The target is a DinB family protein from Paenibacillaceae, possibly one domain of it, with the sequence: MDEIYFLRHYLSSLRYRCSKAILNAPSNYPNYELGNGVRTPIEILAHMSDVIRYAQSVFDNQVQLKKESGNWNDEVQTFFNELHNLDNLMKSNGIPNKDRIIEKLIQGPLSDAMTHVGQLSMIRRMAGDSIPGENFFIAEVKVE

The binding site combines a helical surface with an adjoining loop. The starting design is a 64-residue minibinder: SSWDGPFDPEIIDSEEAQEAYDKFKELLERFEEENDGEITEEQEEQLEEARDEVMDKIGEQMFS

This is the structural model for those sequences.
Amino acid sequence: MDEIYFLRHYLSSLRYRCSKAILNAPSNYPNYELGNGVRTPIEILAHMSDVIRYAQSVFDNQVQLKKESGNWNDEVQTFFNELHNLDNLMKSNGIPNKDRIIEKLIQGPLSDAMTHVGQLSMIRRMAGDSIPGENFFIAEVKVE
Amino acid sequence: SSWDGPFDPEIIDSEEAQEAYDKFKELLERFEEENDGEITEEQEEQLEEARDEVMDKIGEQMFS
């Protein structure tokens, strides 16, 4: 069973869907405020980078869990870079020999990041620039 | 020390995470003093357990 491949495919799916949600967003999107303690898109994306670094730490306990914040373009670049770093760690280090680590990665950071992609898509619509519909079931998502 | 390098005050943002981190730091400092900075394999296991507790408390906040 190639558990690494399936985890890496999930990462590729996360990258694909996040890129659809946030690329080419209008200038009013990154700091769009919903109120009531709801994070803005830039805060959500920075949080997603933290979540991905938490996942990286499963494979490498020297990973810096927090990094300096930047502007929207910096945070976009950071998030996709952190996904790339996690993918490399999965390829290079394999799954650690720890109890239920695959389940913990899926139920924790990977699922949390995907819920936030949904929030980013929702806020994009609320900001007046919704993304086109797509049948993700048939999308050409590839593990690199 | 590389043991403490991953942690930043902004990621340790709950009372429970801070308590776990303080215990981890106290243990690390004591072990480094006891051995002139050379941590034994048994001490490494104890530090790993304490670090796991810090990560558990960070996760409780992060995934809420």

Structures and changes in binding are all computational predictions, with none measured in the laboratory. Initially, the binder's N-terminal loop runs along target Q62 to K66, while its second helix and tail cover the surface around target Y54. Each mutant is made from, and compared with, the incumbent, the best design so far.

## Mutant 1

Once S2K/P6L/S64G is in the sequence, predicted affinity is higher. Binder K2 rests against target Q62, which serine only grazed, and L6 preserves proline's contact with target Q62 and its backbone hydrogen bond to target L65. The terminal G64 makes new backbone hydrogen bonds to target R39 and D112, perhaps because glycine lets the tail turn more freely. Their contributions cannot be separated, and all three substitutions are carried forward.

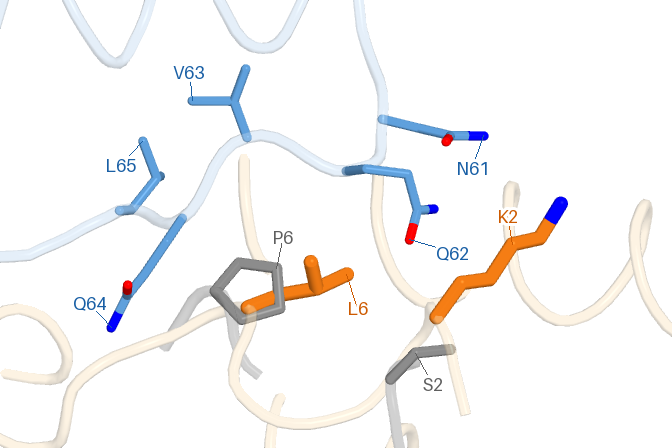
P6L and S2K beside target N61 to L65, with old side chains in gray, new ones in orange and target residues in blue. Only one of the repeated predictions is pictured each time, with dashes for its possible hydrogen bonds; the description keeps to bonds found in a majority of the models.

## Mutant 2

Predicted engagement of the target by the E48L/D52T/I58A mutant wanes sharply. No reliable bound arrangement emerges. In the incumbent, binder E48 and D52 form salt bridges with target K98, E48 also hydrogen bonds to target N61, and I58 lies against target Y54. Removing the charges or shrinking the hydrophobic side chain could each be responsible. The incumbent stands.

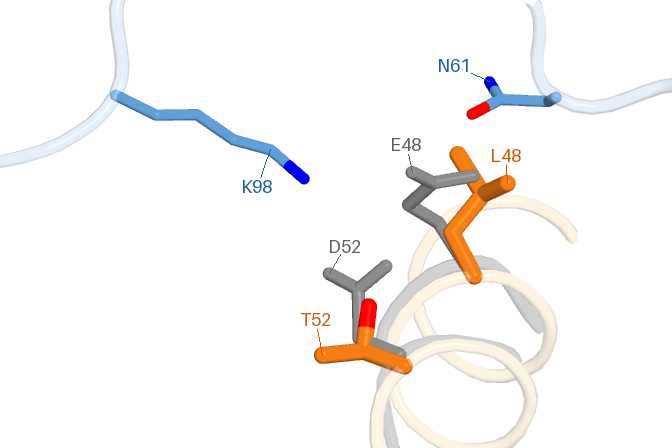
E48L and D52T with target N61 and K98.

## Mutant 3

F7H/D8E/I58V is a major setback for predicted binding. Binder H7 meets target Q64 instead of L65, and E8 loses aspartate's hydrogen bonds to target Q64 and the L65 backbone. Binder K2 and L6 let go of the target, while E10 takes up backbone pairing with target L65. Because V58 still reaches target Y54, a shifted N-terminal loop seems the likelier cause. The mutant is dropped.

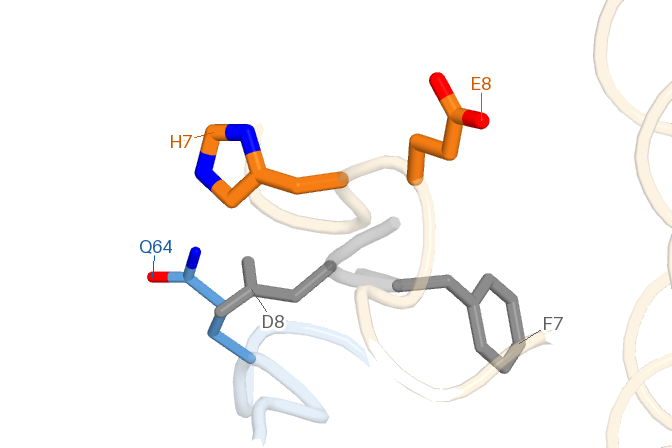
D8E and F7H near target Q64, with the old binder laid onto the new pose.

## Mutant 4

With D56N/F63I in place, modelled affinity is lower. Binder position 56 only brushes target Y54 in either form. The F63 ring spans target V51, Y54, G108, P109 and D112, whereas isoleucine misses V51 and D112, and binder G64 loses its hydrogen bond to target R39. This broad patch appears to suit a flat ring better than a branched chain. Neither substitution is kept.

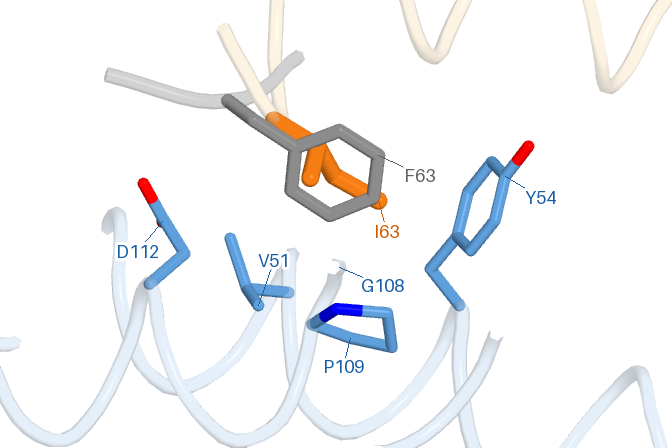
F63I among target V51, Y54, G108, P109 and D112.

## Mutant 5

Computed engagement by the W3H/M55Y mutant weakens. Binder H3 gives up tryptophan's contact with target N61. Y55 retains the backbone hydrogen bond to target Y54 but no longer packs against that residue, suggesting that flexible methionine fits where a rigid ring does not. Either loss could matter, and the incumbent is retained.

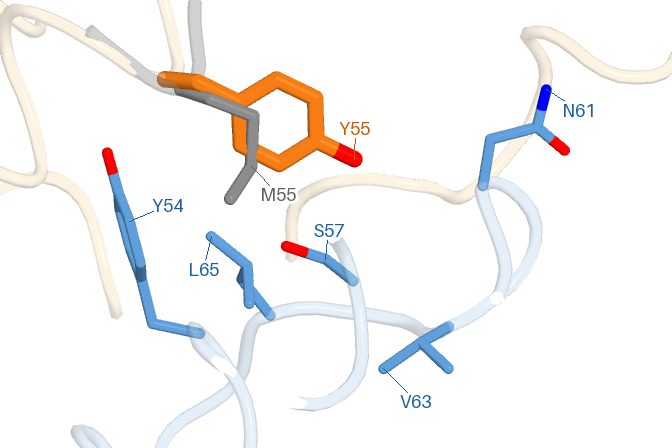
M55Y with target Y54, S57, N61, V63 and L65.

## Mutant 6

E38D/R51Y/V54T is a winner for predicted binding. Binder positions 38 and 54 make no lasting target contact before or after. Y51 remains against target N61 and, although it loses arginine's hydrogen bond to the target S57 backbone, removes a positive charge near target K98, plausibly easing repulsion. Binder E48 releases target N61 and K98, while binder G5, D8 and I11 gain contacts with target Q64, K67 and D50, respectively. The three substitutions enter the incumbent together.

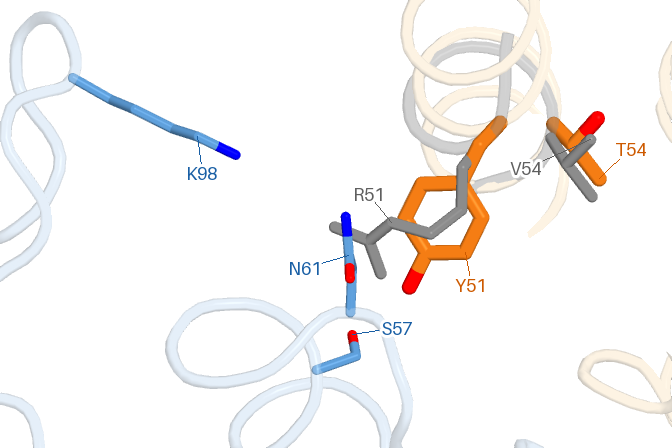
R51Y and V54T with target S57, N61 and K98.

## Mutant 7

Once E10R/I11S/M55A is introduced, expected affinity is far lower. The binder cannot be placed with confidence, so only the former contacts offer clues. Binder E10 lay against target K67, where arginine would bring like charges together. Serine and alanine also remove much of the hydrophobic surface that I11 offered to target D50 and K67, and M55 to target Y54 and L65. The set is discarded.

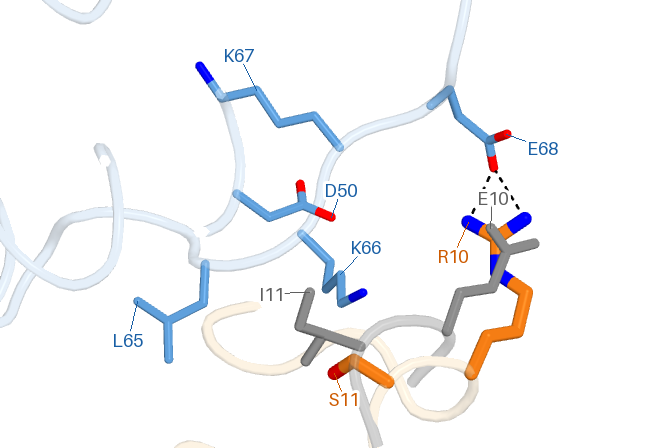
I11S and E10R near target D50 and L65 to E68.

## Mutant 8

Modelled engagement by the K2R/I11N mutant falls steeply. Binder R2 keeps contact with target Q62 and adds a hydrogen bond to target N61, but N11 loses target D50 while retaining K67. Backbone-mediated hydrogen bonds from binder G5 and D8 to the target loop also disappear. A small polar residue at position 11 may support this pairing poorly. The incumbent stays.

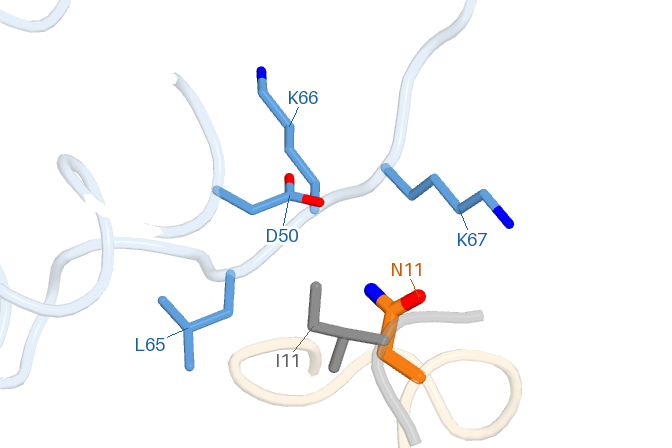
I11N with target D50, L65, K66 and K67.

## Mutant 9

F7I/I11Y counts as a gain for predicted binding. Binder Y11 extends isoleucine's contacts with target D50 and K67 to include L65 and K66, and it hydrogen bonds to target D50, R53 and the K66 backbone. A ring tipped with a hydroxyl seems well matched to this mixture of aliphatic surface and charged groups. Binder I7 only skims target L65, where phenylalanine packed, while W3 and Y51 gain interactions with target N61. Both substitutions are carried forward.

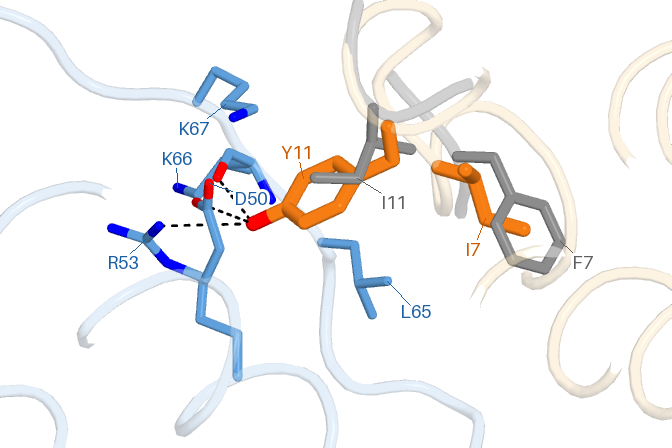
I11Y and F7I with target D50, R53 and L65 to K67.

## Mutant 10

With L6V/I7A/G59W in the sequence, predicted affinity is much lower. No dependable complex is obtained. Binder L6 had touched target Q62 and paired with the target L65 backbone, which a shorter, β-branched valine might disturb. I7 had little contact to lose, while tryptophan in place of G59 could crowd the nearby target Y54. The cause is unresolved, and none is adopted.

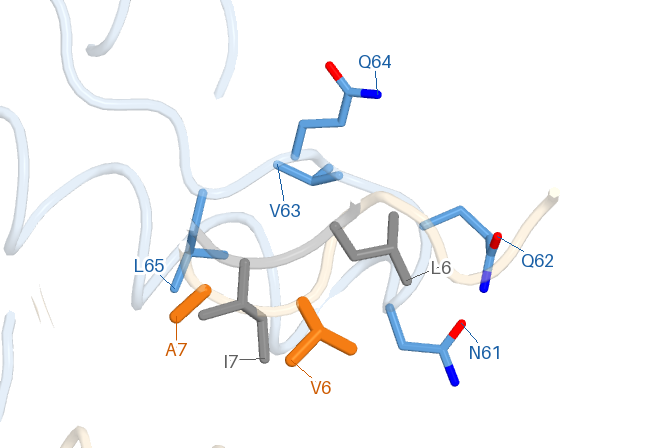
L6V and I7A beside target N61 to L65, with the mutant laid onto the earlier design's pose.

## Mutant 11

Predicted engagement by the E45A/E49A mutant persists essentially unchanged. Both positions lie on the binder's second helix and have no stable target contact as either glutamate or alanine. Their charges appear dispensable, but removing them brings no advantage, so the incumbent remains.

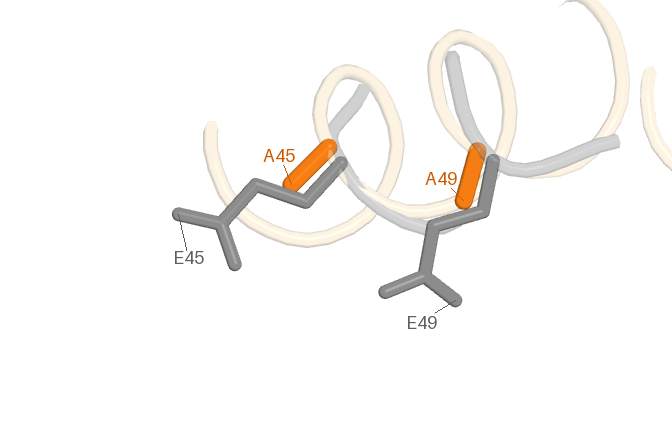
E45A and E49A, with no target residue close enough to draw.

## Mutant 12

K2N/I7Y/G59L is a heavy loss for computed binding. Its position on the target is uncertain. Asparagine shortens the binder side chain that lay against target Q62, while tyrosine and leucine add bulk near target L65 and Y54. Since binder position 7 previously accommodated phenylalanine, crowding at position 59 is a reasonable suspicion, consistent with the mutant containing G59W. The set is rejected.

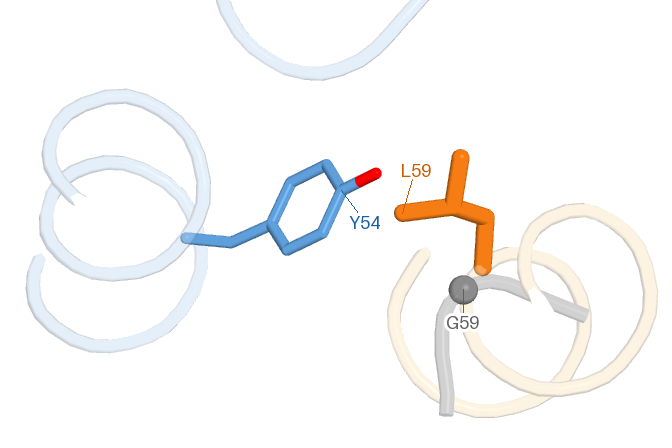
G59L next to target Y54.

## Mutant 13

Once K2S/Y51R/G64S restores three starting residues, expected affinity is far lower. Binder S2 scarcely reaches target Q62, and S64 keeps the backbone hydrogen bond to target R39 but not to D112. R51 hydrogen bonds to the backbone of target N61 and V63, and binder E48 and D52 gain polar contacts with target N61 and K98. Added polar contacts thus need not mean a better prediction. The reversions are not kept.

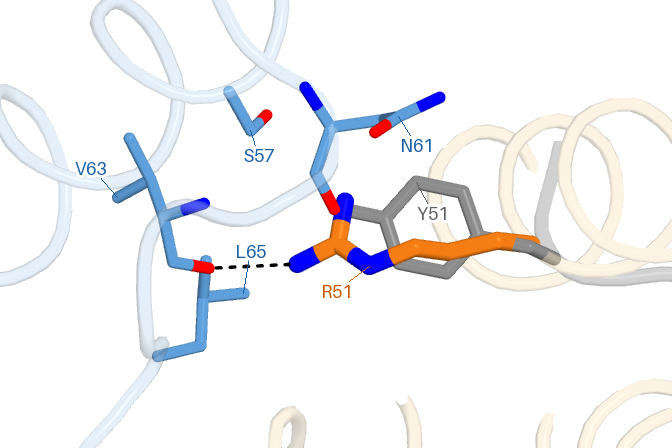
Y51R with target S57, N61, V63 and L65.

## Mutant 14

Computed engagement by the Y51S/M62W mutant drops greatly. No convincing binding mode is found. Serine removes the binder ring that rested on target N61, and tryptophan puts a large, rigid group where binder M62 fitted against target D50, V51 and Y54. Lost packing, new crowding or both may be at fault. The incumbent holds.

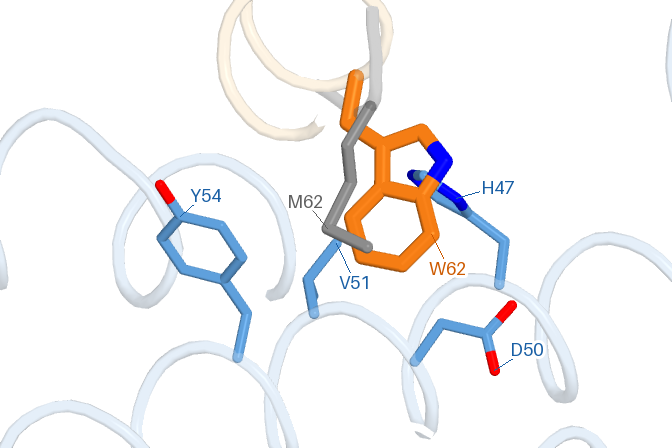
M62W among target H47, D50, V51 and Y54.

## Mutant 15

I7T/E10I/G64A is a large step back for predicted binding. The complex is too uncertain for new contacts to be read. E10I removes a negative charge beside target K67, and alanine may restrict the binder terminus that bonded to target R39 and D112. I7T alters only a marginal contact with target L65, although it could affect the loop's shape. None is carried forward.

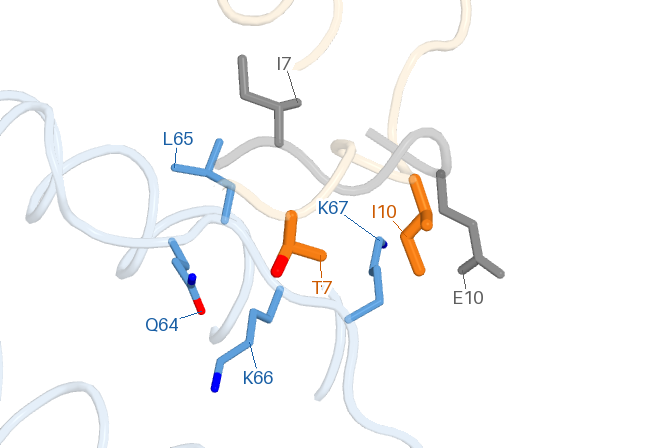
E10I and I7T near target Q64 to K67, with the mutant laid onto the earlier design's pose.

## Mutant 16

With Y11F/Y51R/G64S in place, modelled affinity is much lower. Binder F11 preserves tyrosine's packing but, lacking the hydroxyl, loses the hydrogen bonds to target D50, R53 and K66. Binder I58 also leaves target Y54. Here S64 still bonds to target R39 and D112, and R51 to the backbone of target N61 and V63. The hydroxyl therefore looks valuable, but the same two reversions occur in mutant 13, so Y11F cannot take sole blame. The incumbent is kept.

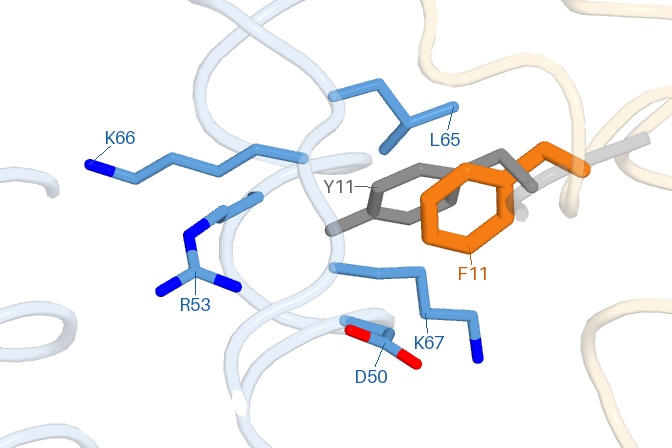
Y11F with target D50, R53 and L65 to K67.

## Mutant 17

Expected engagement by the E32M/E44D mutant stays about level. Binder positions 32 and 44, on the first and second helices, form no persistent target contacts before or after, which probably explains their tolerance. Neither substitution is adopted.

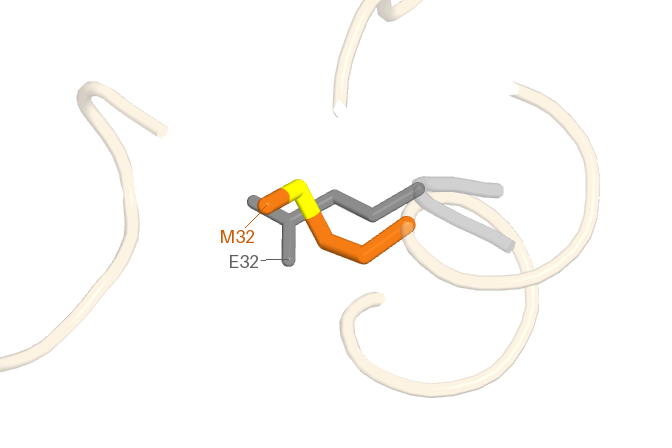
E32M, with no target residue near enough to show.

## Mutant 18

N35T/E44D is roughly neutral for predicted binding. It exchanges one polar residue for another on the binder's first helix and shortens an acidic side chain on the second. Neither position engages the target in either form, and the incumbent is unchanged.

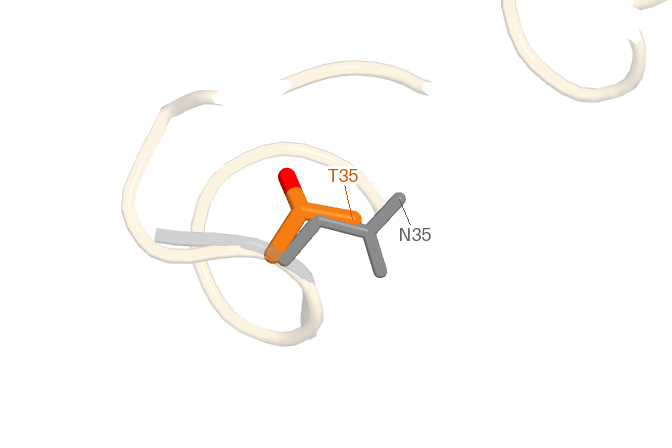
N35T, with no target residue within drawing range.

## Mutant 19

Once K2L/D8K/M55V is in the sequence, computed affinity is far lower. No trustworthy placement results. Binder D8 had paired with the target L65 backbone while lying against target K66 and K67, where another lysine would probably be repelled. Valine may lack methionine's reach to target Y54 and L65, and K2L changes the contact with target Q62. The mutant is set aside.

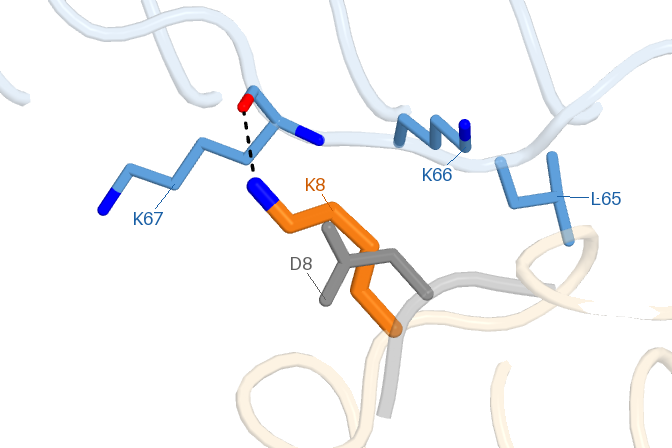
D8K beside target L65, K66 and K67.

## Overall best design

Mutant 9 is the best design, combining S2K/P6L/F7I/I11Y/E38D/R51Y/V54T/S64G. Its interface is confidently modelled, and its predicted binding is far better than that of the starting design.

Its sequence is: SKWDGLIDPEYIDSEEAQEAYDKFKELLERFEEENDGDITEEQEEQLEEAYDETMDKIGEQMFG

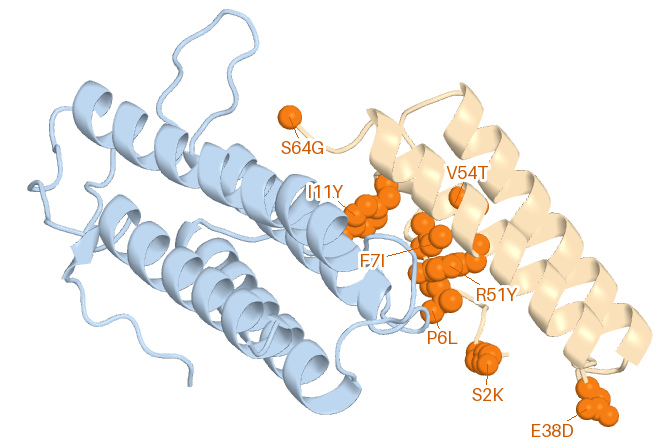
The whole final complex, with the target in pale blue, the binder in pale orange and side chains that differ from the start as orange spheres.

## What the target wants

Along the target loop, the predictions favor backbone pairing of binder L6 and D8 with target L65, acidic side chains at binder positions 8 and 10 beside target K66 and K67, and a tyrosine at position 11 that both packs against the loop and hydrogen bonds to target D50 and R53. Target N61 and Q62 are best covered by the long or aromatic side chains of binder K2, W3 and Y51, with position 51 uncharged.

On the helical surface, they favor hydrophobic residues around target Y54: flexible methionines at binder positions 55 and 62, isoleucine at 58, and phenylalanine at 63 reaching target G108 and P109. A terminal glycine presents its backbone to target R39 and D112.

The predictions disfavor positive charge facing the target's lysines, small polar residues at binder position 11, added bulk at 59 or 62, and smaller side chains at 55, 58 or 63. The mutants confined to non-contacting helix positions change little. Because every mutant combines substitutions, each of these position-specific preferences remains an inference.